Mutating a minibinder against LdcA

The binder covers a surface of loops and helices on LdcA, a muramoyltetrapeptide carboxypeptidase involved in peptidoglycan recycling in the Rhizobium/Agrobacterium group. Hydrophobic and aromatic side chains mix with charged ones on this surface. The binder has 78 residues and meets it mainly through the first two of its three helices.

Target sequence: MTTQDIVINSRLEEPTSHLTTSGSVTGRLIGGNLDMVATTAGWALPDLRGAILLLEAVNVYRGHVDRQLTLLRKAGHLNGLSGVAVGQFTGFEFDRNFSIIDILREHLDMLGVPVLGGLPLGHGNSPVSALIGAVAELDAKAGTLTIKRSDT

Starting binder: SKTVPDVRSEIIDLANRVEDLLKQLAGDPAKDDEFFGQSEEIRKVMRDNDLDTVPALMRVKAQLEALIAAMEAYIASQ

Modelled complex:
Amino acid sequence: MTTQDIVINSRLEEPTSHLTTSGSVTGRLIGGNLDMVATTAGWALPDLRGAILLLEAVNVYRGHVDRQLTLLRKAGHLNGLSGVAVGQFTGFEFDRNFSIIDILREHLDMLGVPVLGGLPLGHGNSPVSALIGAVAELDAKAGTLTIKRSDT
Amino acid sequence: SKTVPDVRSEIIDLANRVEDLLKQLAGDPAKDDEFFGQSEEIRKVMRDNDLDTVPALMRVKAQLEALIAAMEAYIASQ
């Protein structure tokens, strides 16, 4: 284990862990908050080809998630992704039906890439932005997202 | 032959099965609430414990299997 890398372990108790597939990939970690991703795609968000897309959201409605992922897909912004890392999707509608999880599954399965869910990466006071732009290794079966660091 | 990643994959499959069974119980609010509560207790066990060994993961797996069996037995009795 290197002393520079950050290993983020997927938590089985996180509901998004249910989205986890198989496979491993390497790519730049781009994304974060779903609203930010959807509103900046095509102009401020870096090109996602070859990237690992990180998604998380706080206080989201099920229809909003569905609409934003549909718009991203129809606009071609999700083409060529290497993988998807899913953090916390929290909010009032994240209820026992797990319908946000079902919506995420439908959209992410279409991409045909490795998905790692259950990452304890949230929005709000979480410093997810410190991880964005780094090269990451996603290993869905091991349940790890490893951030490669260039600093000491 | 079971590794930590193997048992993690089994737990994910079982957790998804619990969710599918809960959806089948949506028309029975009292039982839906009861079984959902049991699933939340298991989630608390996962949160409160290190799940970095096969024995620890196998204990969680067994809890999920027992919950699934109870849910399936209830559904079959309807």

All structures and binding effects described here are computed, and none is measured. Each mutant is made from and compared with the baseline, the best design up to that point.

1. What happens to binding if R8N and M46K are introduced together? Result: Predicted binding decreases sharply. In the baseline, Arg8 on binder helix 1 hydrogen-bonds to target Ser10 and lies against target Leu12, while Met46 on helix 2 covers target Leu12 and Glu13. The mutant cannot be placed reliably on the target. A shorter side chain and a new charge may spoil the packing around that leucine, but neither mutation can be blamed alone.

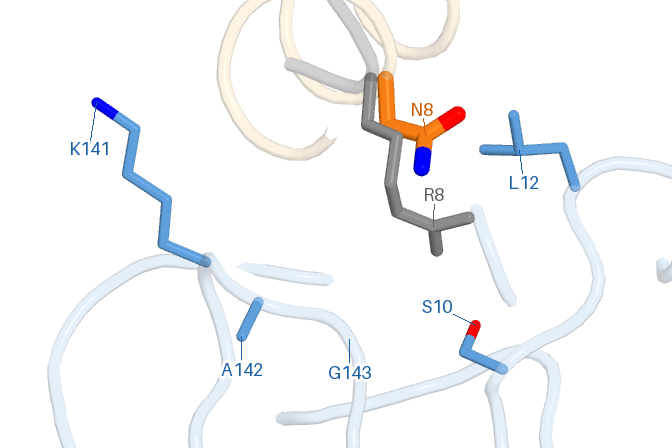
R8N is overlaid on the baseline pose near target Ser10, Leu12 and Lys141, with the old side chain gray, the new one orange and target residues blue. Dashes in these pictures mark polar contacts in a single prediction; the text follows the consensus of the predictions, so the two can differ.

2. A colleague thinks the L57I mutant binds more poorly than the baseline. Is that so? Result: Yes, it is predicted to bind far more poorly. Leu57 on binder helix 3 only grazes target Leu12, and the mutant has no dependable bound arrangement. So slight a contact does not explain the loss, though isoleucine's branching near the backbone may disturb the binder's own packing.

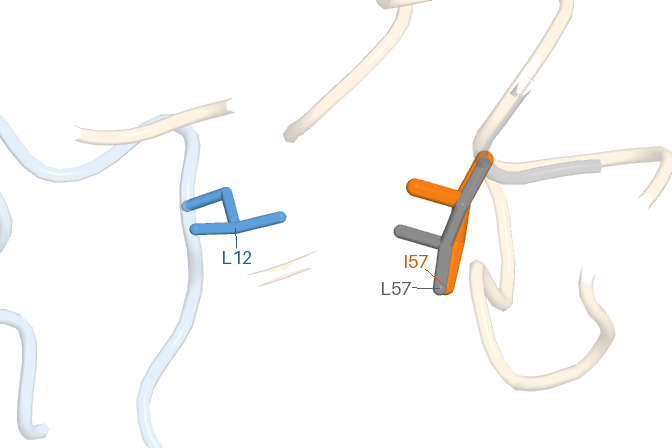
L57I is overlaid on the baseline pose beside target Leu12.

3. Is the D33S mutant a stronger or weaker binder than the baseline? Result: Neither, it is predicted to be about on par. Asp33 on binder helix 2 forms a salt bridge with target Arg96, which serine hardly reaches. The bridge seems dispensable, perhaps because binder Asp32 also pairs with that arginine. The baseline keeps Asp33.

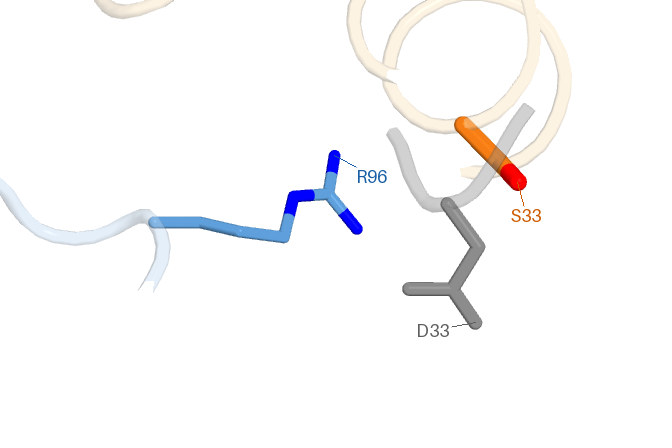
D33S is shown with target Arg96.

4. How does binding respond to F36W? Result: Predicted binding decreases. Phe36 on binder helix 2 rests against target Arg96 and Phe98, whereas the tryptophan mutant's placement is uncertain. The larger ring may fit this space poorly, even though it is still aromatic.

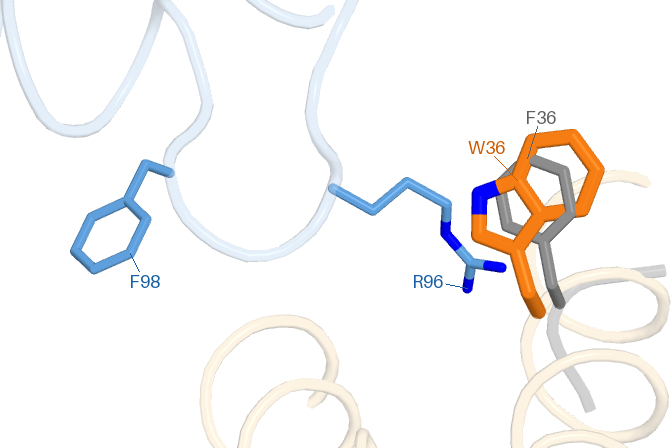
F36W is shown with target Arg96 and Phe98.

5. Is it true that the S9Y mutant binds more poorly than the baseline? Result: Yes, its computed binding is much poorer. Ser9 on binder helix 1 just brushes target Lys141, and no reliable complex emerges with tyrosine. There may be too little room for a bulky ring at this edge of the interface.

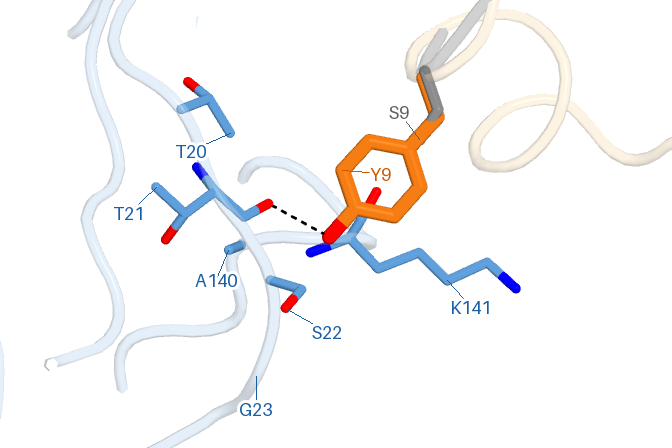
S9Y is shown with target residues including Thr20, Ser22 and Lys141.

6. Does D6Y make a stronger or weaker binder than the baseline? Result: Much weaker, by prediction. Asp6 on binder helix 1 forms a salt bridge with target Lys141. Tyrosine lacks the charge for this pairing and adds bulk, and either could explain why the mutant finds no convincing position on the target.

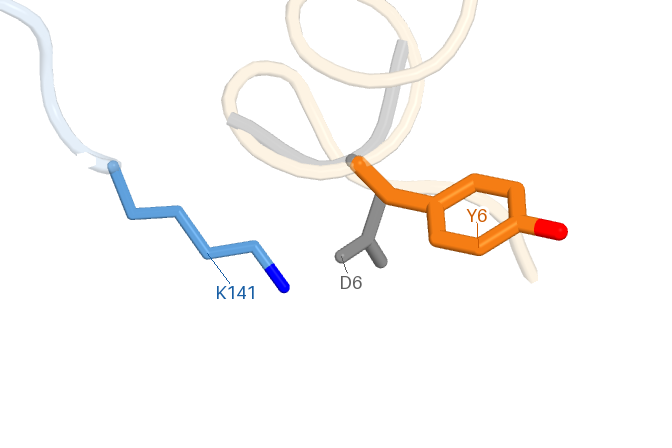
D6Y is overlaid on the baseline pose beside target Lys141.

7. Suppose N16L and M46Q are introduced together. What happens to binding? Result: Modelled binding falls steeply. Asn16 on binder helix 1 hydrogen-bonds to the backbone of target His18 and to target Arg105, while binder Met46 lies against target Leu12 and Glu13. The mutant's contacts are uncertain. A leucine side chain cannot make those bonds and glutamine is more polar than methionine, so either or both may be responsible.

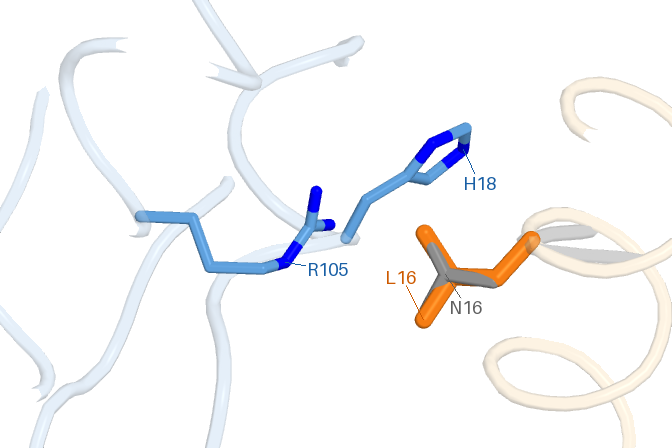
N16L is overlaid on the baseline pose near target His18 and Arg105.

8. A colleague expects the E19F mutant to bind more poorly than the baseline. Do you agree? Result: No, it is predicted to bind far more strongly. Glu19 on binder helix 1 lies against target His18 and Phe98, and phenylalanine keeps both partners. An uncharged ring probably suits these aromatic neighbors better than a carboxylate does. Binder Asn16 also gains a hydrogen bond to target His18, while binder Ala15 loses its packing there. This mutant becomes the baseline.

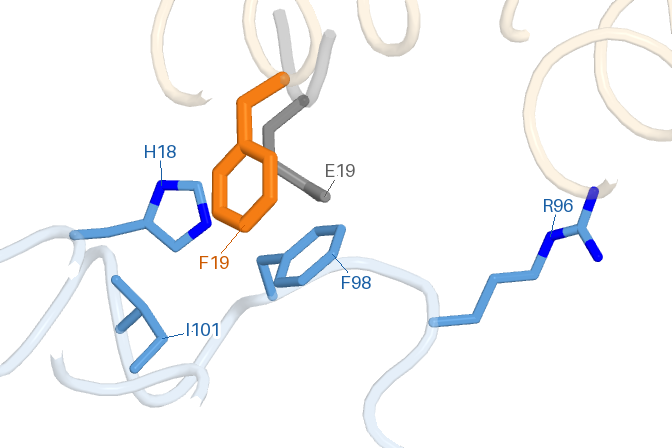
E19F is shown with target His18, Arg96, Phe98 and Ile101.

9. Is the N16I mutant stronger or weaker than the baseline? Result: Far weaker in predicted binding. Binder Asn16 now touches target His18 and hydrogen-bonds to its backbone, its side chain and target Arg105. Isoleucine's side chain can make none of these bonds, and no trustworthy complex results. This suggests that the position needs a polar group, which also fits the mutant containing N16L.

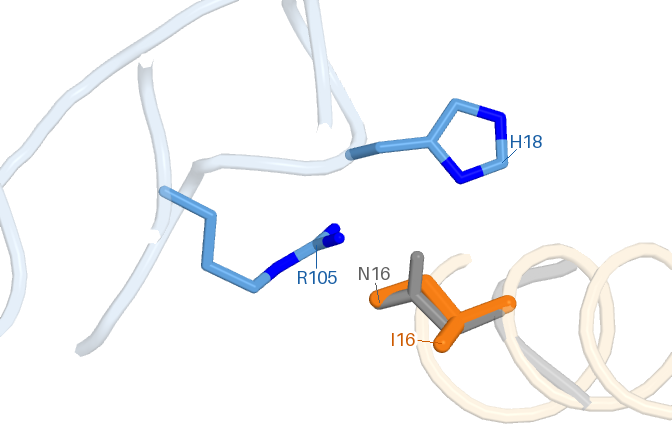
N16I is overlaid on the baseline pose near target His18 and Arg105.

10. What does introducing S9E do to binding? Result: Predicted binding decreases greatly. Where binder Ser9 hardly meets target Lys141, glutamate forms a salt bridge. However, binder Phe19 trades its contact with target His18 for one with target Asp102, and binder Arg47 loses its backbone hydrogen bond to target Arg11. The new bridge may pull the binder out of position, and both substitutions tried here suggest that a small residue fits best.

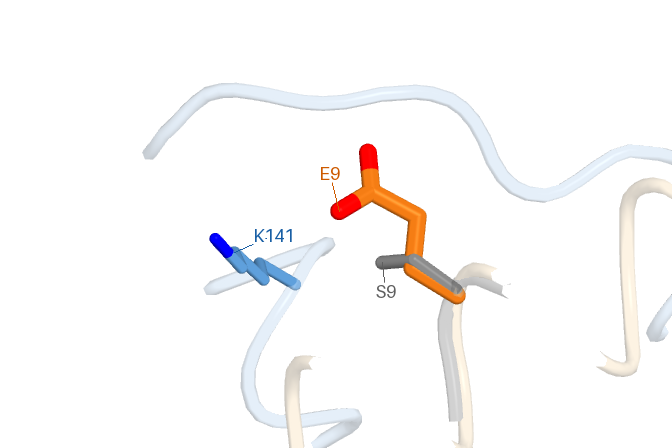
S9E is shown with target Lys141.

11. Is it true that the mutant with P55A and I68V binds more poorly than the baseline? Result: No, its computed binding is stronger. Both positions lie on binder helix 3, and neither contacts the target consistently before or after. Elsewhere, binder Leu22 gains a contact with target Phe98. The effect is presumably indirect, perhaps through a more regular helix or altered internal packing, and neither mutation can be credited alone. Both enter the baseline.

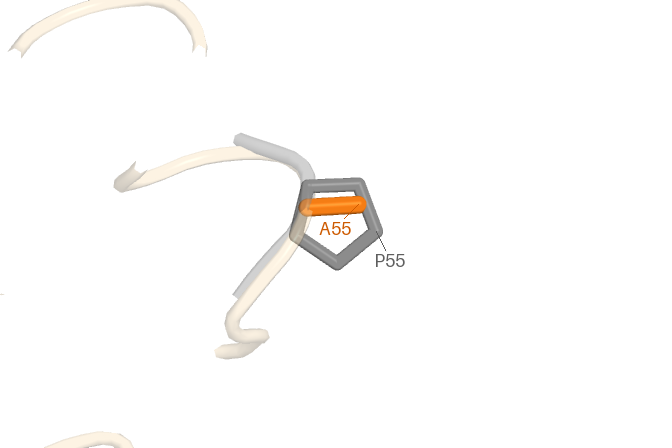
P55A is shown, with no target residue near enough to draw.

12. Does F36A give a stronger or weaker binder than the baseline? Result: Much weaker, as modelled. Binder Phe36 rests on target Arg96 in this baseline, and the alanine mutant has no well-defined placement. A methyl group probably cannot replace the broad face that the ring offers the arginine.

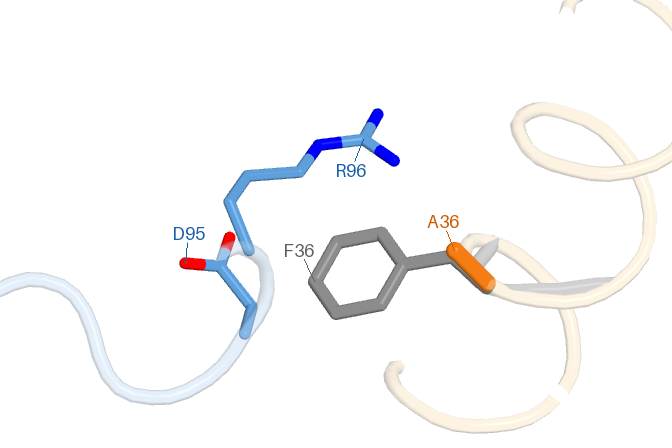
F36A is overlaid on the baseline pose near target Asp95 and Arg96.

13. What happens to binding with F36K? Result: Predicted binding drops sharply. Unlike binder Phe36, lysine makes no lasting target contact, and binder Asp33 loses its salt bridge with target Arg96. New contacts of binder Ala15 with target His18 and binder Phe19 with target Asp102 do not compensate. Charge repulsion may contribute, but all three substitutions point to a need for phenylalanine's size and shape.

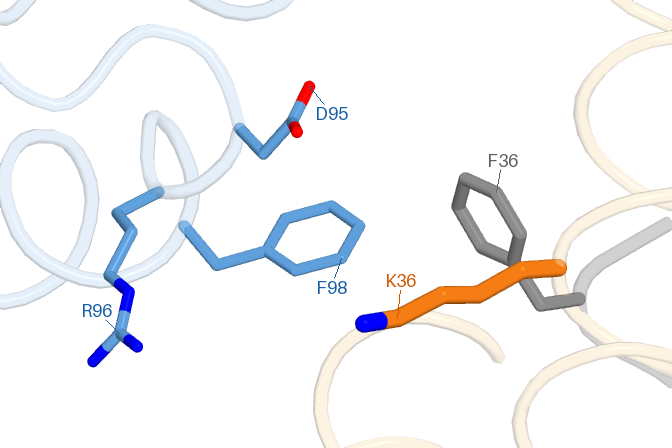
F36K is shown with target Asp95, Arg96 and Phe98.

14. A colleague suspects that the R8T mutant binds more poorly than the baseline. Does it? Result: Yes, far more poorly by prediction. Binder Arg8 lies along target Leu12 in this baseline, and the threonine mutant cannot be positioned with confidence. Arginine's long hydrocarbon stem may be what matters, which also fits the mutant containing R8N.

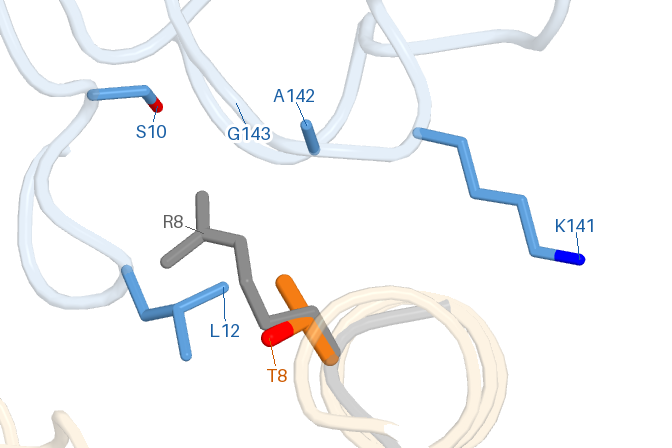
R8T is overlaid on the baseline pose near target Ser10, Leu12 and Lys141.

15. Is the I11M mutant a stronger or weaker binder than the baseline? Result: It is predicted to be weaker. Ile11 on binder helix 1 touches target Leu12, as does methionine, and binder Arg8 gains a hydrogen bond to the backbone of target Ser10. These contacts do not explain the decline, though flexible methionine may pack less snugly.

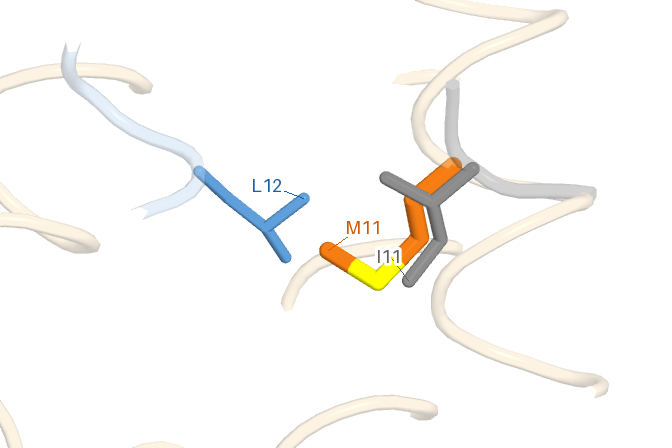
I11M is shown with target Leu12.

16. If A15K is introduced, what happens to binding? Result: Predicted binding increases. Ala15 on binder helix 1 scarcely reaches target His18. Lysine lies against that histidine and hydrogen-bonds to target Ser17 and the backbone of target Leu12. Its long chain seems to span a gap and bring an amino group to these polar partners. The mutation is kept.

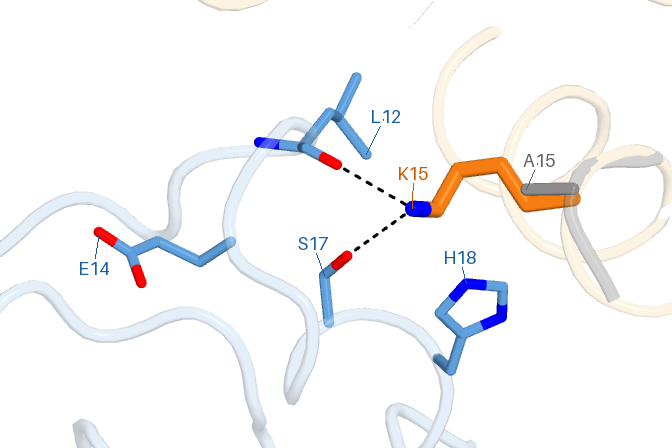
A15K is shown with target Leu12, Glu14, Ser17 and His18.

The best design carries A15K, E19F, P55A and I68V. It is predicted to bind far better than the starting binder, and its interface is modelled with confidence.

Final binder: SKTVPDVRSEIIDLKNRVFDLLKQLAGDPAKDDEFFGQSEEIRKVMRDNDLDTVAALMRVKAQLEALVAAMEAYIASQ

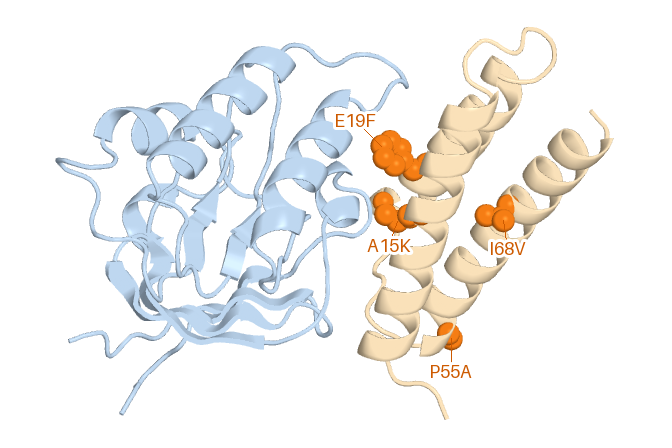
The final complex is shown with the target pale blue, the binder pale orange and the side chains that differ from the start as orange spheres.

Around target His18, the predictions favor a long hydrogen-bond donor at binder position 15, asparagine at 16 and an aromatic ring at 19, which also meets target Phe98 and Ile101. Target Leu12 appears best covered by binder Arg8 and Ile11. Binder Ile12 and Met46 join them, though neither is tested alone. Target Arg96 favors phenylalanine at binder position 36, while its bridge to binder Asp33 seems optional. Near target Lys141, the preference is for an acid at binder position 6 and a small residue at 9.

On binder helix 3, the predictions favor keeping Leu57 and taking Ala55 and Val68 together. At the interface, they argue against shortening binder Arg8, making position 16 hydrophobic, resizing or charging position 36, and adding a salt bridge at the expense of existing contacts.